Target, the putative nickel-responsive regulator from the PVC group: MKKSNTTAEAGIARLSLSLPNGLAAALDGLVKDKGAASRSALVADLVRDAVTEHRSRKGRQKIAGTVTLVYDHHARNLQAKLTDLQHGAEGLIVSVMHVHLSHHDCLEVLAVRGAAHKVRTLADRLGAVRGVKHAKLTITTTAEHQGQP

Starting nanobody, numbered sequentially along the chain: EVQLVESGGGLVQPGGSLTLSCAASGFTVSNYIMAWYRQAPGKKRELVAGIFSTGVLRYMDSVKGRFTISRDNAKNSVYLQMNSLRAEDTAVYYCATNTNRYKYGVNNPENLDLWGQGTLVTVSS

Backbone model:
Amino acid sequence: MKKSNTTAEAGIARLSLSLPNGLAAALDGLVKDKGAASRSALVADLVRDAVTEHRSRKGRQKIAGTVTLVYDHHARNLQAKLTDLQHGAEGLIVSVMHVHLSHHDCLEVLAVRGAAHKVRTLADRLGAVRGVKHAKLTITTTAEHQGQP
Amino acid sequence: EVQLVESGGGLVQPGGSLTLSCAASGFTVSNYIMAWYRQAPGKKRELVAGIFSTGVLRYMDSVKGRFTISRDNAKNSVYLQMNSLRAEDTAVYYCATNTNRYKYGVNNPENLDLWGQGTLVTVSS
């Protein structure tokens, strides 16, 4: 009798998972809060997000996205650091939008495109700059990668 | 049950070396920003070093060239190698991370929502 907790049919695998009770309850709360169709649908979305993040860290696939920064434009050497990073990332930055939020805070949105690992590294370098209070990379995939197994 | 446990603190002479360790459980360190902060008596916590998921590094100016942050994915741990220690390095050292792996930044401690208990480093003759 050879059994596994995986059943392969028409592109669907069946899995059994064990979670600590507290985490399982939190998962059920998340299903409700996000309006997910089922536990399985939510878990599939979470796994997809994790796989996408993993590929962006290691992969050479092309991705597109934005890096959103909030920073104190009075921070010492901030503009020089941002300029240096832009020069080192010429092929990755498509456009930049700059917005003054207040006397102390600027919002900057960089549209980025390129190899996943390079885009991710740029986002991390921007987030590491002294004076950057917040940074977020939002990644999407291109249609070319969705069409390939 | 997500936690960070620091170790490796102790008493060391000026010019000496010490390695701090941070063992993580309940999550994979390579997916998160990991940081070392320190707090001297009567002072605010300050960033010492950070390592991003991609391997990008951040150091405070006063420790550059003396301290090295590193990550061992097999042991799910982060380290701080401290060389050429000075009296002003005396502090409780904390390991910290964010539990939201989509946040980027180590400069605002409010973005780091999981902290260890701390390990004391004393640099004294």

Everything said here about structures and binding comes from computational prediction, not measurement.

## Mutant 1: p.Asn31Gly

Binder Asn31, in CDR1, only grazes target Arg57. In simulations of the complex, p.Asn31Gly binds about as favorably as the starting nanobody, which remains the working design. The mutant cannot be placed reliably, so contacts offer no explanation.

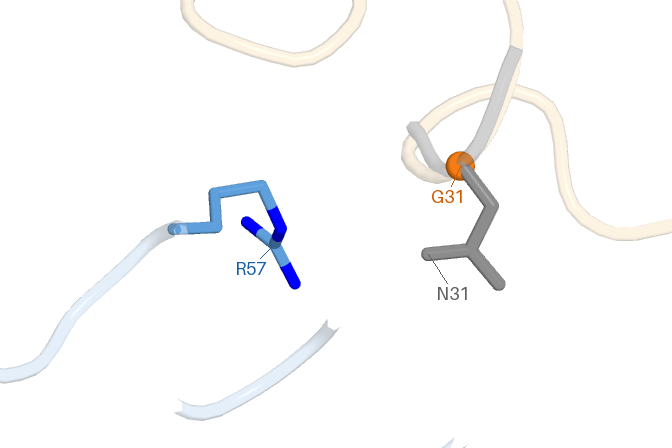
Binder p.Asn31Gly laid onto the earlier pose, with the old side chain gray, the new residue orange and target Arg57 blue. Only one of the repeated predictions is pictured each time, with dashes for its possible hydrogen bonds; some don't hold up in repeat predictions, and the text doesn't count them.

## Mutant 2: p.Arg58Asp

Binder Arg58, in CDR2, rests against target Ala128 and hydrogen-bonds to its backbone. The prediction suggests that p.Arg58Asp is unfavorable to binding. No dependable pose emerges, but aspartate is short and cannot donate a side-chain hydrogen bond as arginine does.

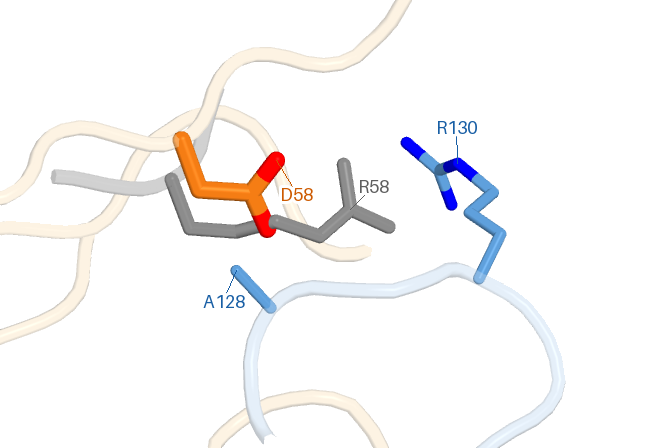
Binder p.Arg58Asp beside target Ala128 and Arg130.

## Mutant 3: p.Tyr102Gly/p.Tyr104His

In CDR3, binder Tyr102 brushes target Lys136, while binder Tyr104 lies against target Ala135 and Lys136 and shares a backbone hydrogen bond with Ala135. Given both changes, predicted binding rises sharply, and this becomes the working design.

Binder Gly102 and Gly105 gain backbone bonds to target Leu137 and Ala135, respectively. Binder His104 keeps its backbone bond, contacts target Ala123, Ala135 and Leu137, and hydrogen-bonds to Asp124. Less bulk probably lets the loop settle along the target's strand, although this mutant alone cannot divide the credit.

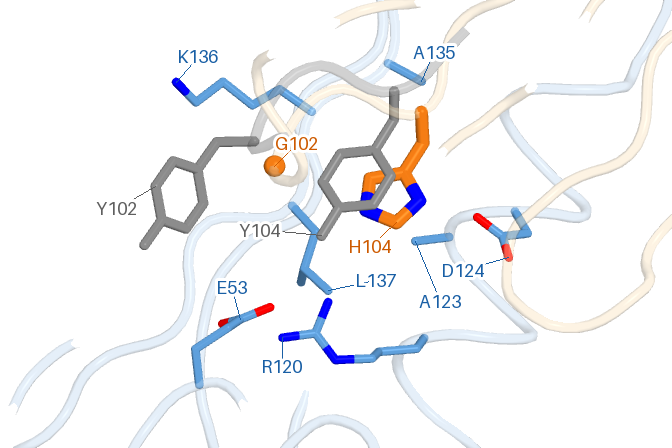
Binder p.Tyr102Gly/p.Tyr104His among target Ala123, Asp124, Ala135, Lys136 and Leu137.

## Mutant 4: p.Arg58Lys

Binder Arg58 now touches target Arg130 as well as Ala128. Evaluated against the target, p.Arg58Lys shows a loss in predicted affinity and is dropped.

Lysine keeps the contact and hydrogen bond with target Ala128 but misses Arg130, and binder Gly105 loses its backbone bond. Positive charge alone seems insufficient; arginine's reach and broad, flat tip may matter.

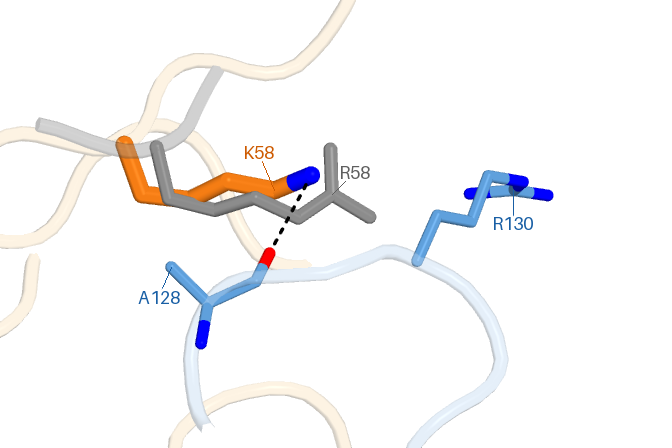
Binder p.Arg58Lys with target Ala128 and Arg130.

## Mutant 5: p.Gly105Glu

Binder Gly105 bonds backbone to backbone with target Ala135. The p.Gly105Glu change severely compromises computed affinity, so glycine stays. The mutant's placement is uncertain, but a loop this close to the target may lack room for glutamate, or need backbone angles that favor glycine.

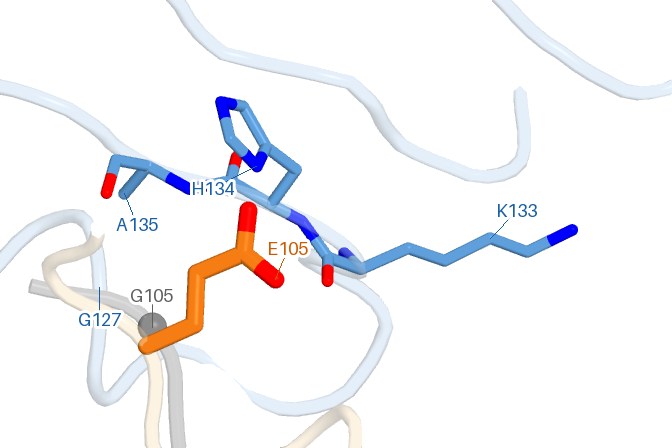
Binder p.Gly105Glu laid onto the earlier pose, near target Gly127, Lys133, His134 and Ala135.

## Mutant 6: p.Lys103Val

Binder Lys103 makes only glancing contact with target Ala135 and Lys136. Once p.Lys103Val is introduced, the modelled interaction strengthens, and the change joins the working design.

Valine merely skims target Ala135, so direct contacts do not explain the gain. Its branched side chain may favor an extended backbone, or removing a positive charge near target Lys136 may help.

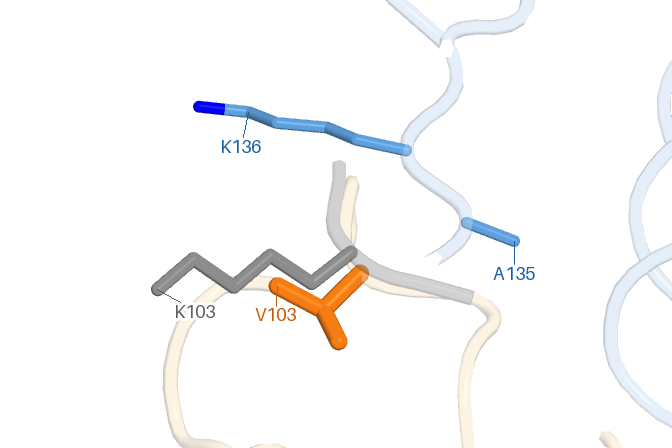
Binder p.Lys103Val next to target Ala135 and Lys136.

## Mutant 7: p.Asn107Tyr

Binder Asn107, in CDR3, hydrogen-bonds to the backbone of target Gly127, Val129 and Val132. In simulations, p.Asn107Tyr binds far less favorably than the working design and is discarded. There is no trustworthy pose, but a large ring probably cannot reproduce the bonds a compact amide makes where the target's helix gives way to a loop.

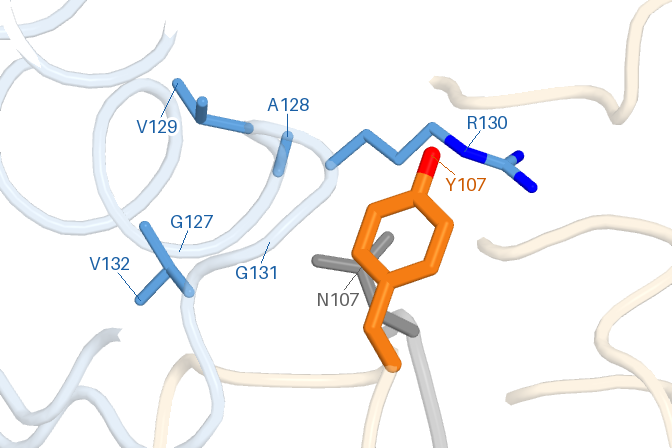
Binder p.Asn107Tyr with the target segment from Gly127 to Val132.

## Mutant 8: p.Arg101Leu/p.His104Tyr

Binder Arg101 leans on target Arg57 despite their like charges, and hydrogen-bonds to it through its own backbone. Binder His104 bridges the target's helix (Ala123, Asp124) and strand (Ala135, Leu137). In the model, the pair seems highly unfavorable to binding, and neither change is kept.

Leucine scarcely reaches target Arg57. Tyrosine packs broadly and hydrogen-bonds to target Arg120 instead of Asp124, while binder Gly105 loses its backbone bond. Either change could contribute.

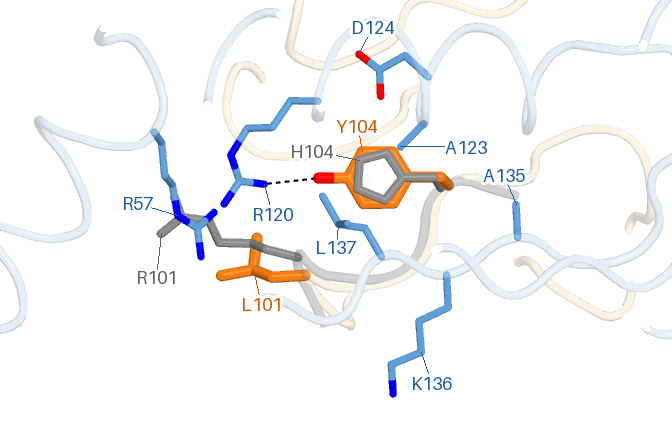
Binder p.Arg101Leu/p.His104Tyr among target Arg57, Arg120, Asp124 and Ala135.

## Mutant 9: p.His104Tyr

Here binder His104, with its hydrogen bond to target Asp124, changes alone. Given p.His104Tyr, predicted binding drops steeply, so histidine stays.

Tyrosine retains only the backbone bond to target Ala135, perhaps because its larger ring fits poorly between helix and strand. Restoring the original residue shows that mutant 3's change at position 104 matters in its own right.

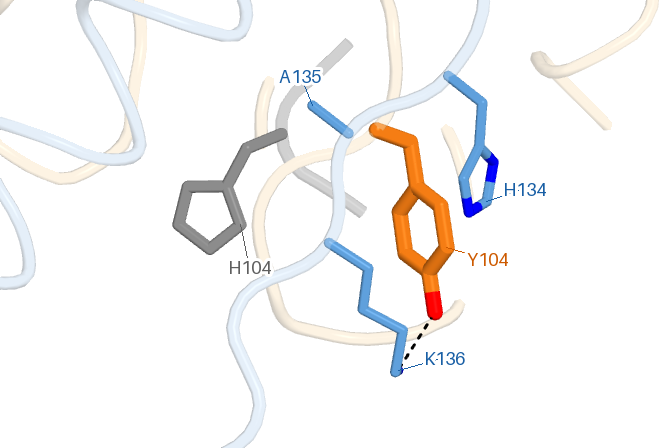
Binder p.His104Tyr near target His134, Ala135 and Lys136, with the old binder laid onto the new pose.

## Mutant 10: p.Arg58Tyr

Binder Arg58 spans target Ala128 and Arg130. Assessed against the target, p.Arg58Tyr gives a large loss in predicted affinity and is set aside. The ring still meets target Ala128, but the hydrogen bond and the Arg130 contact disappear, which plausibly explains the cost.

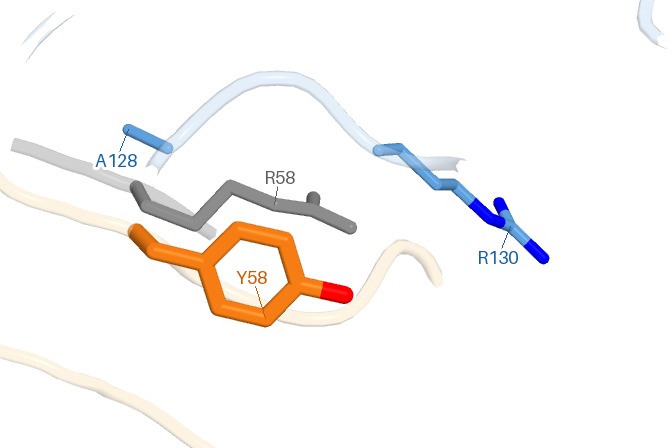
Binder p.Arg58Tyr alongside target Ala128 and Arg130.

## Mutant 11: p.Gly102Leu/p.His104Phe

Binder Gly102 pairs with the backbone of target Leu137, and binder His104 bonds to target Asp124 and Ala135. The double change badly compromises computed affinity and is not carried forward.

Leucine loses the backbone bond, and phenylalanine packs without bonding to target Asp124. Binder Val103 gains contact with target His134, but binder Gly105 and Asn107 lose their bonds to target Ala135 and Gly127, respectively. Together, the bulkier residues may disturb the loop's alignment.

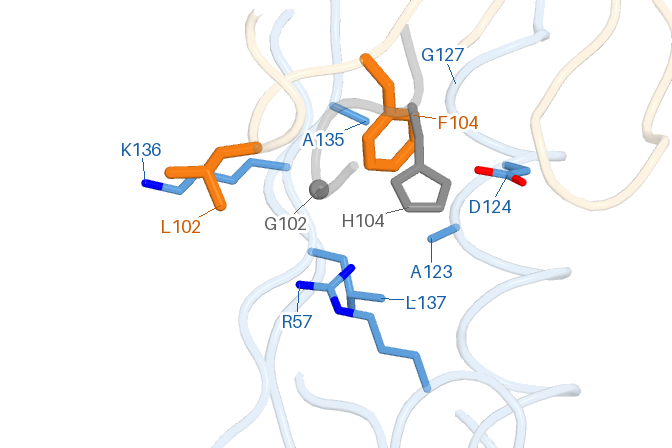
Binder p.Gly102Leu/p.His104Phe among target Ala123, Asp124, Ala135, Lys136 and Leu137.

## Mutant 12: p.Thr54Asp/p.Arg58Ala

Binder Thr54, in CDR2, touches target Arg120 and hydrogen-bonds to Asp124, while binder Arg58 holds target Ala128 and Arg130. Once both changes are introduced, the modelled interaction weakens greatly, and neither is kept.

The pose is unresolved. Aspartate could repel target Asp124, and alanine lacks arginine's reach, but their effects cannot be separated.

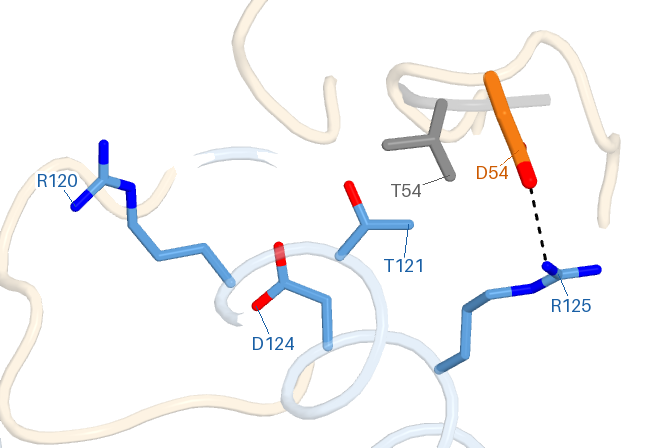
Binder p.Thr54Asp with target Arg120, Thr121, Asp124 and Arg125.

## Mutant 13: p.Arg58Gln

A neutral amide replaces binder Arg58, the partner of target Ala128 and Arg130. In simulations, p.Arg58Gln binds much less favorably than the working design, which stands.

Glutamine preserves the hydrogen bond to target Ala128 but not the Arg130 contact. Binder Asp61 loses its salt bridge to target Arg130, and binder Thr54 and Gly102 lose backbone bonds. Arginine may therefore help position the wider interface.

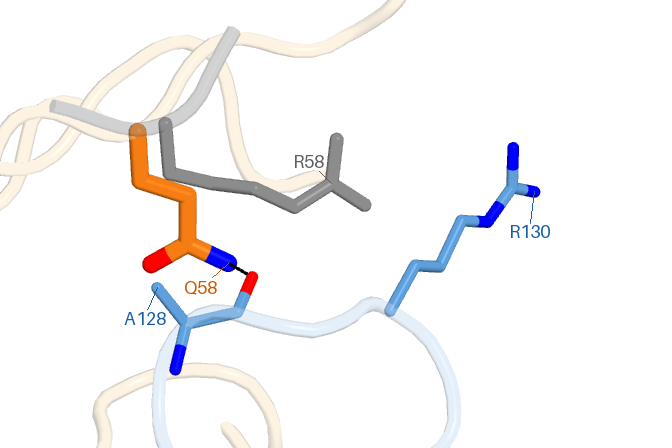
Binder p.Arg58Gln near target Ala128 and Arg130.

## Mutant 14: p.His104Val

Binder His104 sits against target Ala123, Ala135 and Leu137 and hydrogen-bonds to Asp124. The prediction suggests that p.His104Val is favorable to binding, and it enters the working design.

Valine nestles against target Ala123, Asp124 and Ala135, keeping the backbone bond to Ala135. The hydrogen bond to target Asp124 goes, as does binder Asn107's bond to target Gly127. A compact, nonpolar fit apparently outweighs these losses.

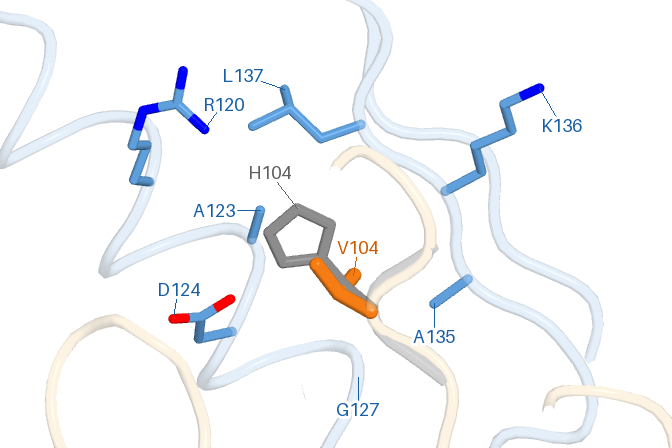
Binder p.His104Val among target Ala123, Asp124, Ala135 and Leu137.

## Mutant 15: p.Val104Phe

Binder Val104 contacts target Ala123, Asp124 and Ala135. Given p.Val104Phe, predicted binding falls sharply, so valine stays.

Phenylalanine additionally reaches target Gly127, Lys136 and Leu137, yet binder Gly105 loses its backbone bond and binder Thr54 leaves target Thr121. Touching more residues need not mean fitting better: like tyrosine, this ring is probably too large.

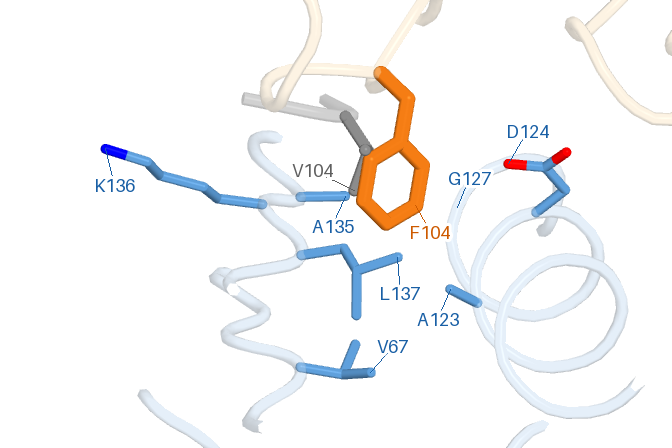
Binder p.Val104Phe with target Ala123, Asp124, Gly127, Ala135, Lys136 and Leu137.

## Mutant 16: p.Phe52Tyr

Binder Phe52, in CDR2, covers Asp124, Gly127 and Ala128 on the target's helix. Evaluated against the target, p.Phe52Tyr shows a large loss in computed affinity and is rejected.

Tyrosine adds hydrogen bonds to the backbone of target Gly127 and Ala128, but binder Thr54 loses its backbone bond to target Asp124. Accommodating the hydroxyl and stripping away its water may cost more than the new bonds return.

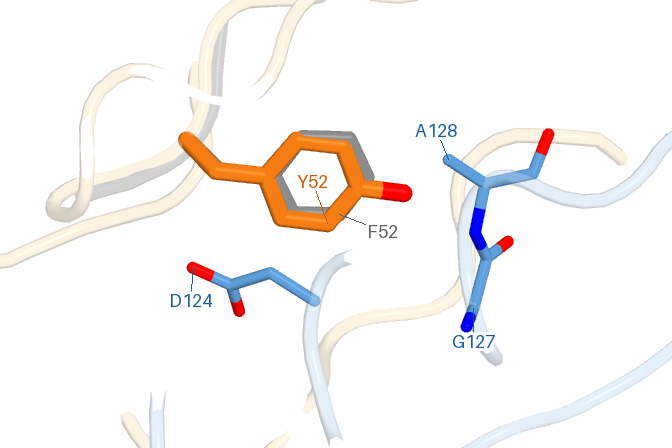
Binder p.Phe52Tyr near target Asp124, Gly127 and Ala128, with the old binder laid onto the new pose.

## Mutant 17: p.Arg58Gly/p.Asn100Asp

Binder Arg58 engages target Ala128 and Arg130, while binder Asn100, in CDR3, lightly touches target Lys136. The double change strongly compromises predicted affinity, leaving the working design as it is.

Aspartate forms a salt bridge with target Lys136, but glycine makes no lasting contact, the binder shifts, and its Gly105 loses the backbone bond. Earlier mutants make arginine's removal the likelier cause, though it is not isolated here.

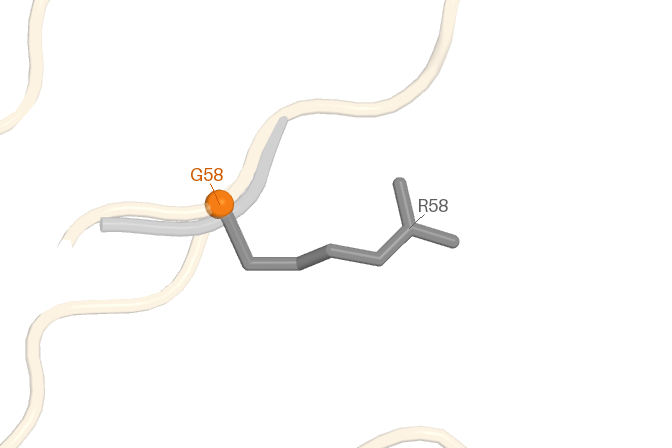
Binder p.Arg58Gly, with the old binder laid onto the new pose and no target residue near enough to draw.

## Mutant 18: p.Gly102Ile

Binder Gly102 shares a backbone hydrogen bond with target Leu137. Once p.Gly102Ile is introduced, the modelled interaction weakens drastically, and glycine is retained. No reliable pose is available, but a bulky side chain plausibly keeps the two backbones apart.

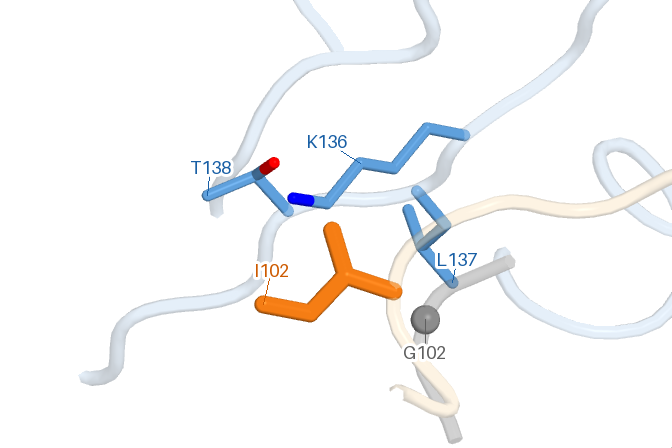
Binder p.Gly102Ile laid onto the earlier pose, beside target Lys136, Leu137 and Thr138.

## The final design

The best design overall carries p.Tyr102Gly/p.Lys103Val/p.Tyr104Val. It is predicted to bind far better than the starting nanobody, with moderate confidence in the modelled interface.

Final sequence: EVQLVESGGGLVQPGGSLTLSCAASGFTVSNYIMAWYRQAPGKKRELVAGIFSTGVLRYMDSVKGRFTISRDNAKNSVYLQMNSLRAEDTAVYYCATNTNRGVVGVNNPENLDLWGQGTLVTVSS

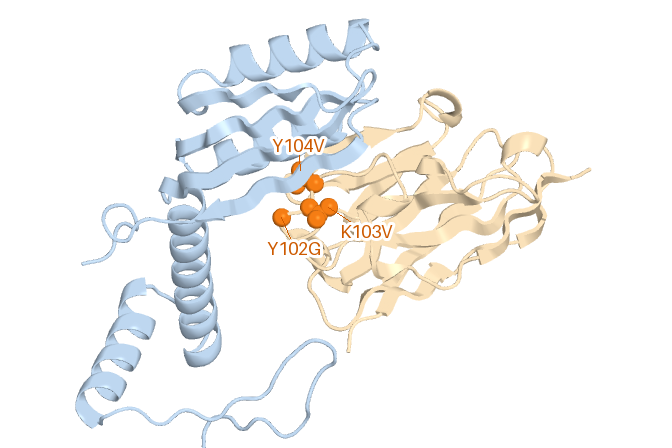
The final complex, with the target pale blue, the binder pale orange and side chains that differ from the start as orange spheres.

## What this target wants

The predictions favor a CDR3 whose backbone pairs with the target's strand at Ala135 and Leu137. In the binder, that means glycine at 102 and 105, valine over lysine at 103, and a compact residue at 104, where valine does best of those tried. Binder Asn107 supplies a small amide for the backbone of target Val129 and Val132, while binder Asn108 and Asn111, both untested, bond to that of target Lys133.

In CDR2, the models favor Phe52 against the target's helix and Arg58 across target Ala128 and Arg130. Binder Thr54 and Val56 also contact the helix, and framework Asp61 pairs with target Arg130, though none of these three is varied alone.

The predictions argue against replacing binder Arg58, adding a hydroxyl at 52, putting phenylalanine or tyrosine at 104, or introducing bulk at 102, 105 or 107. Extra side-chain contacts do not appear to repay the loss of backbone pairing with this target.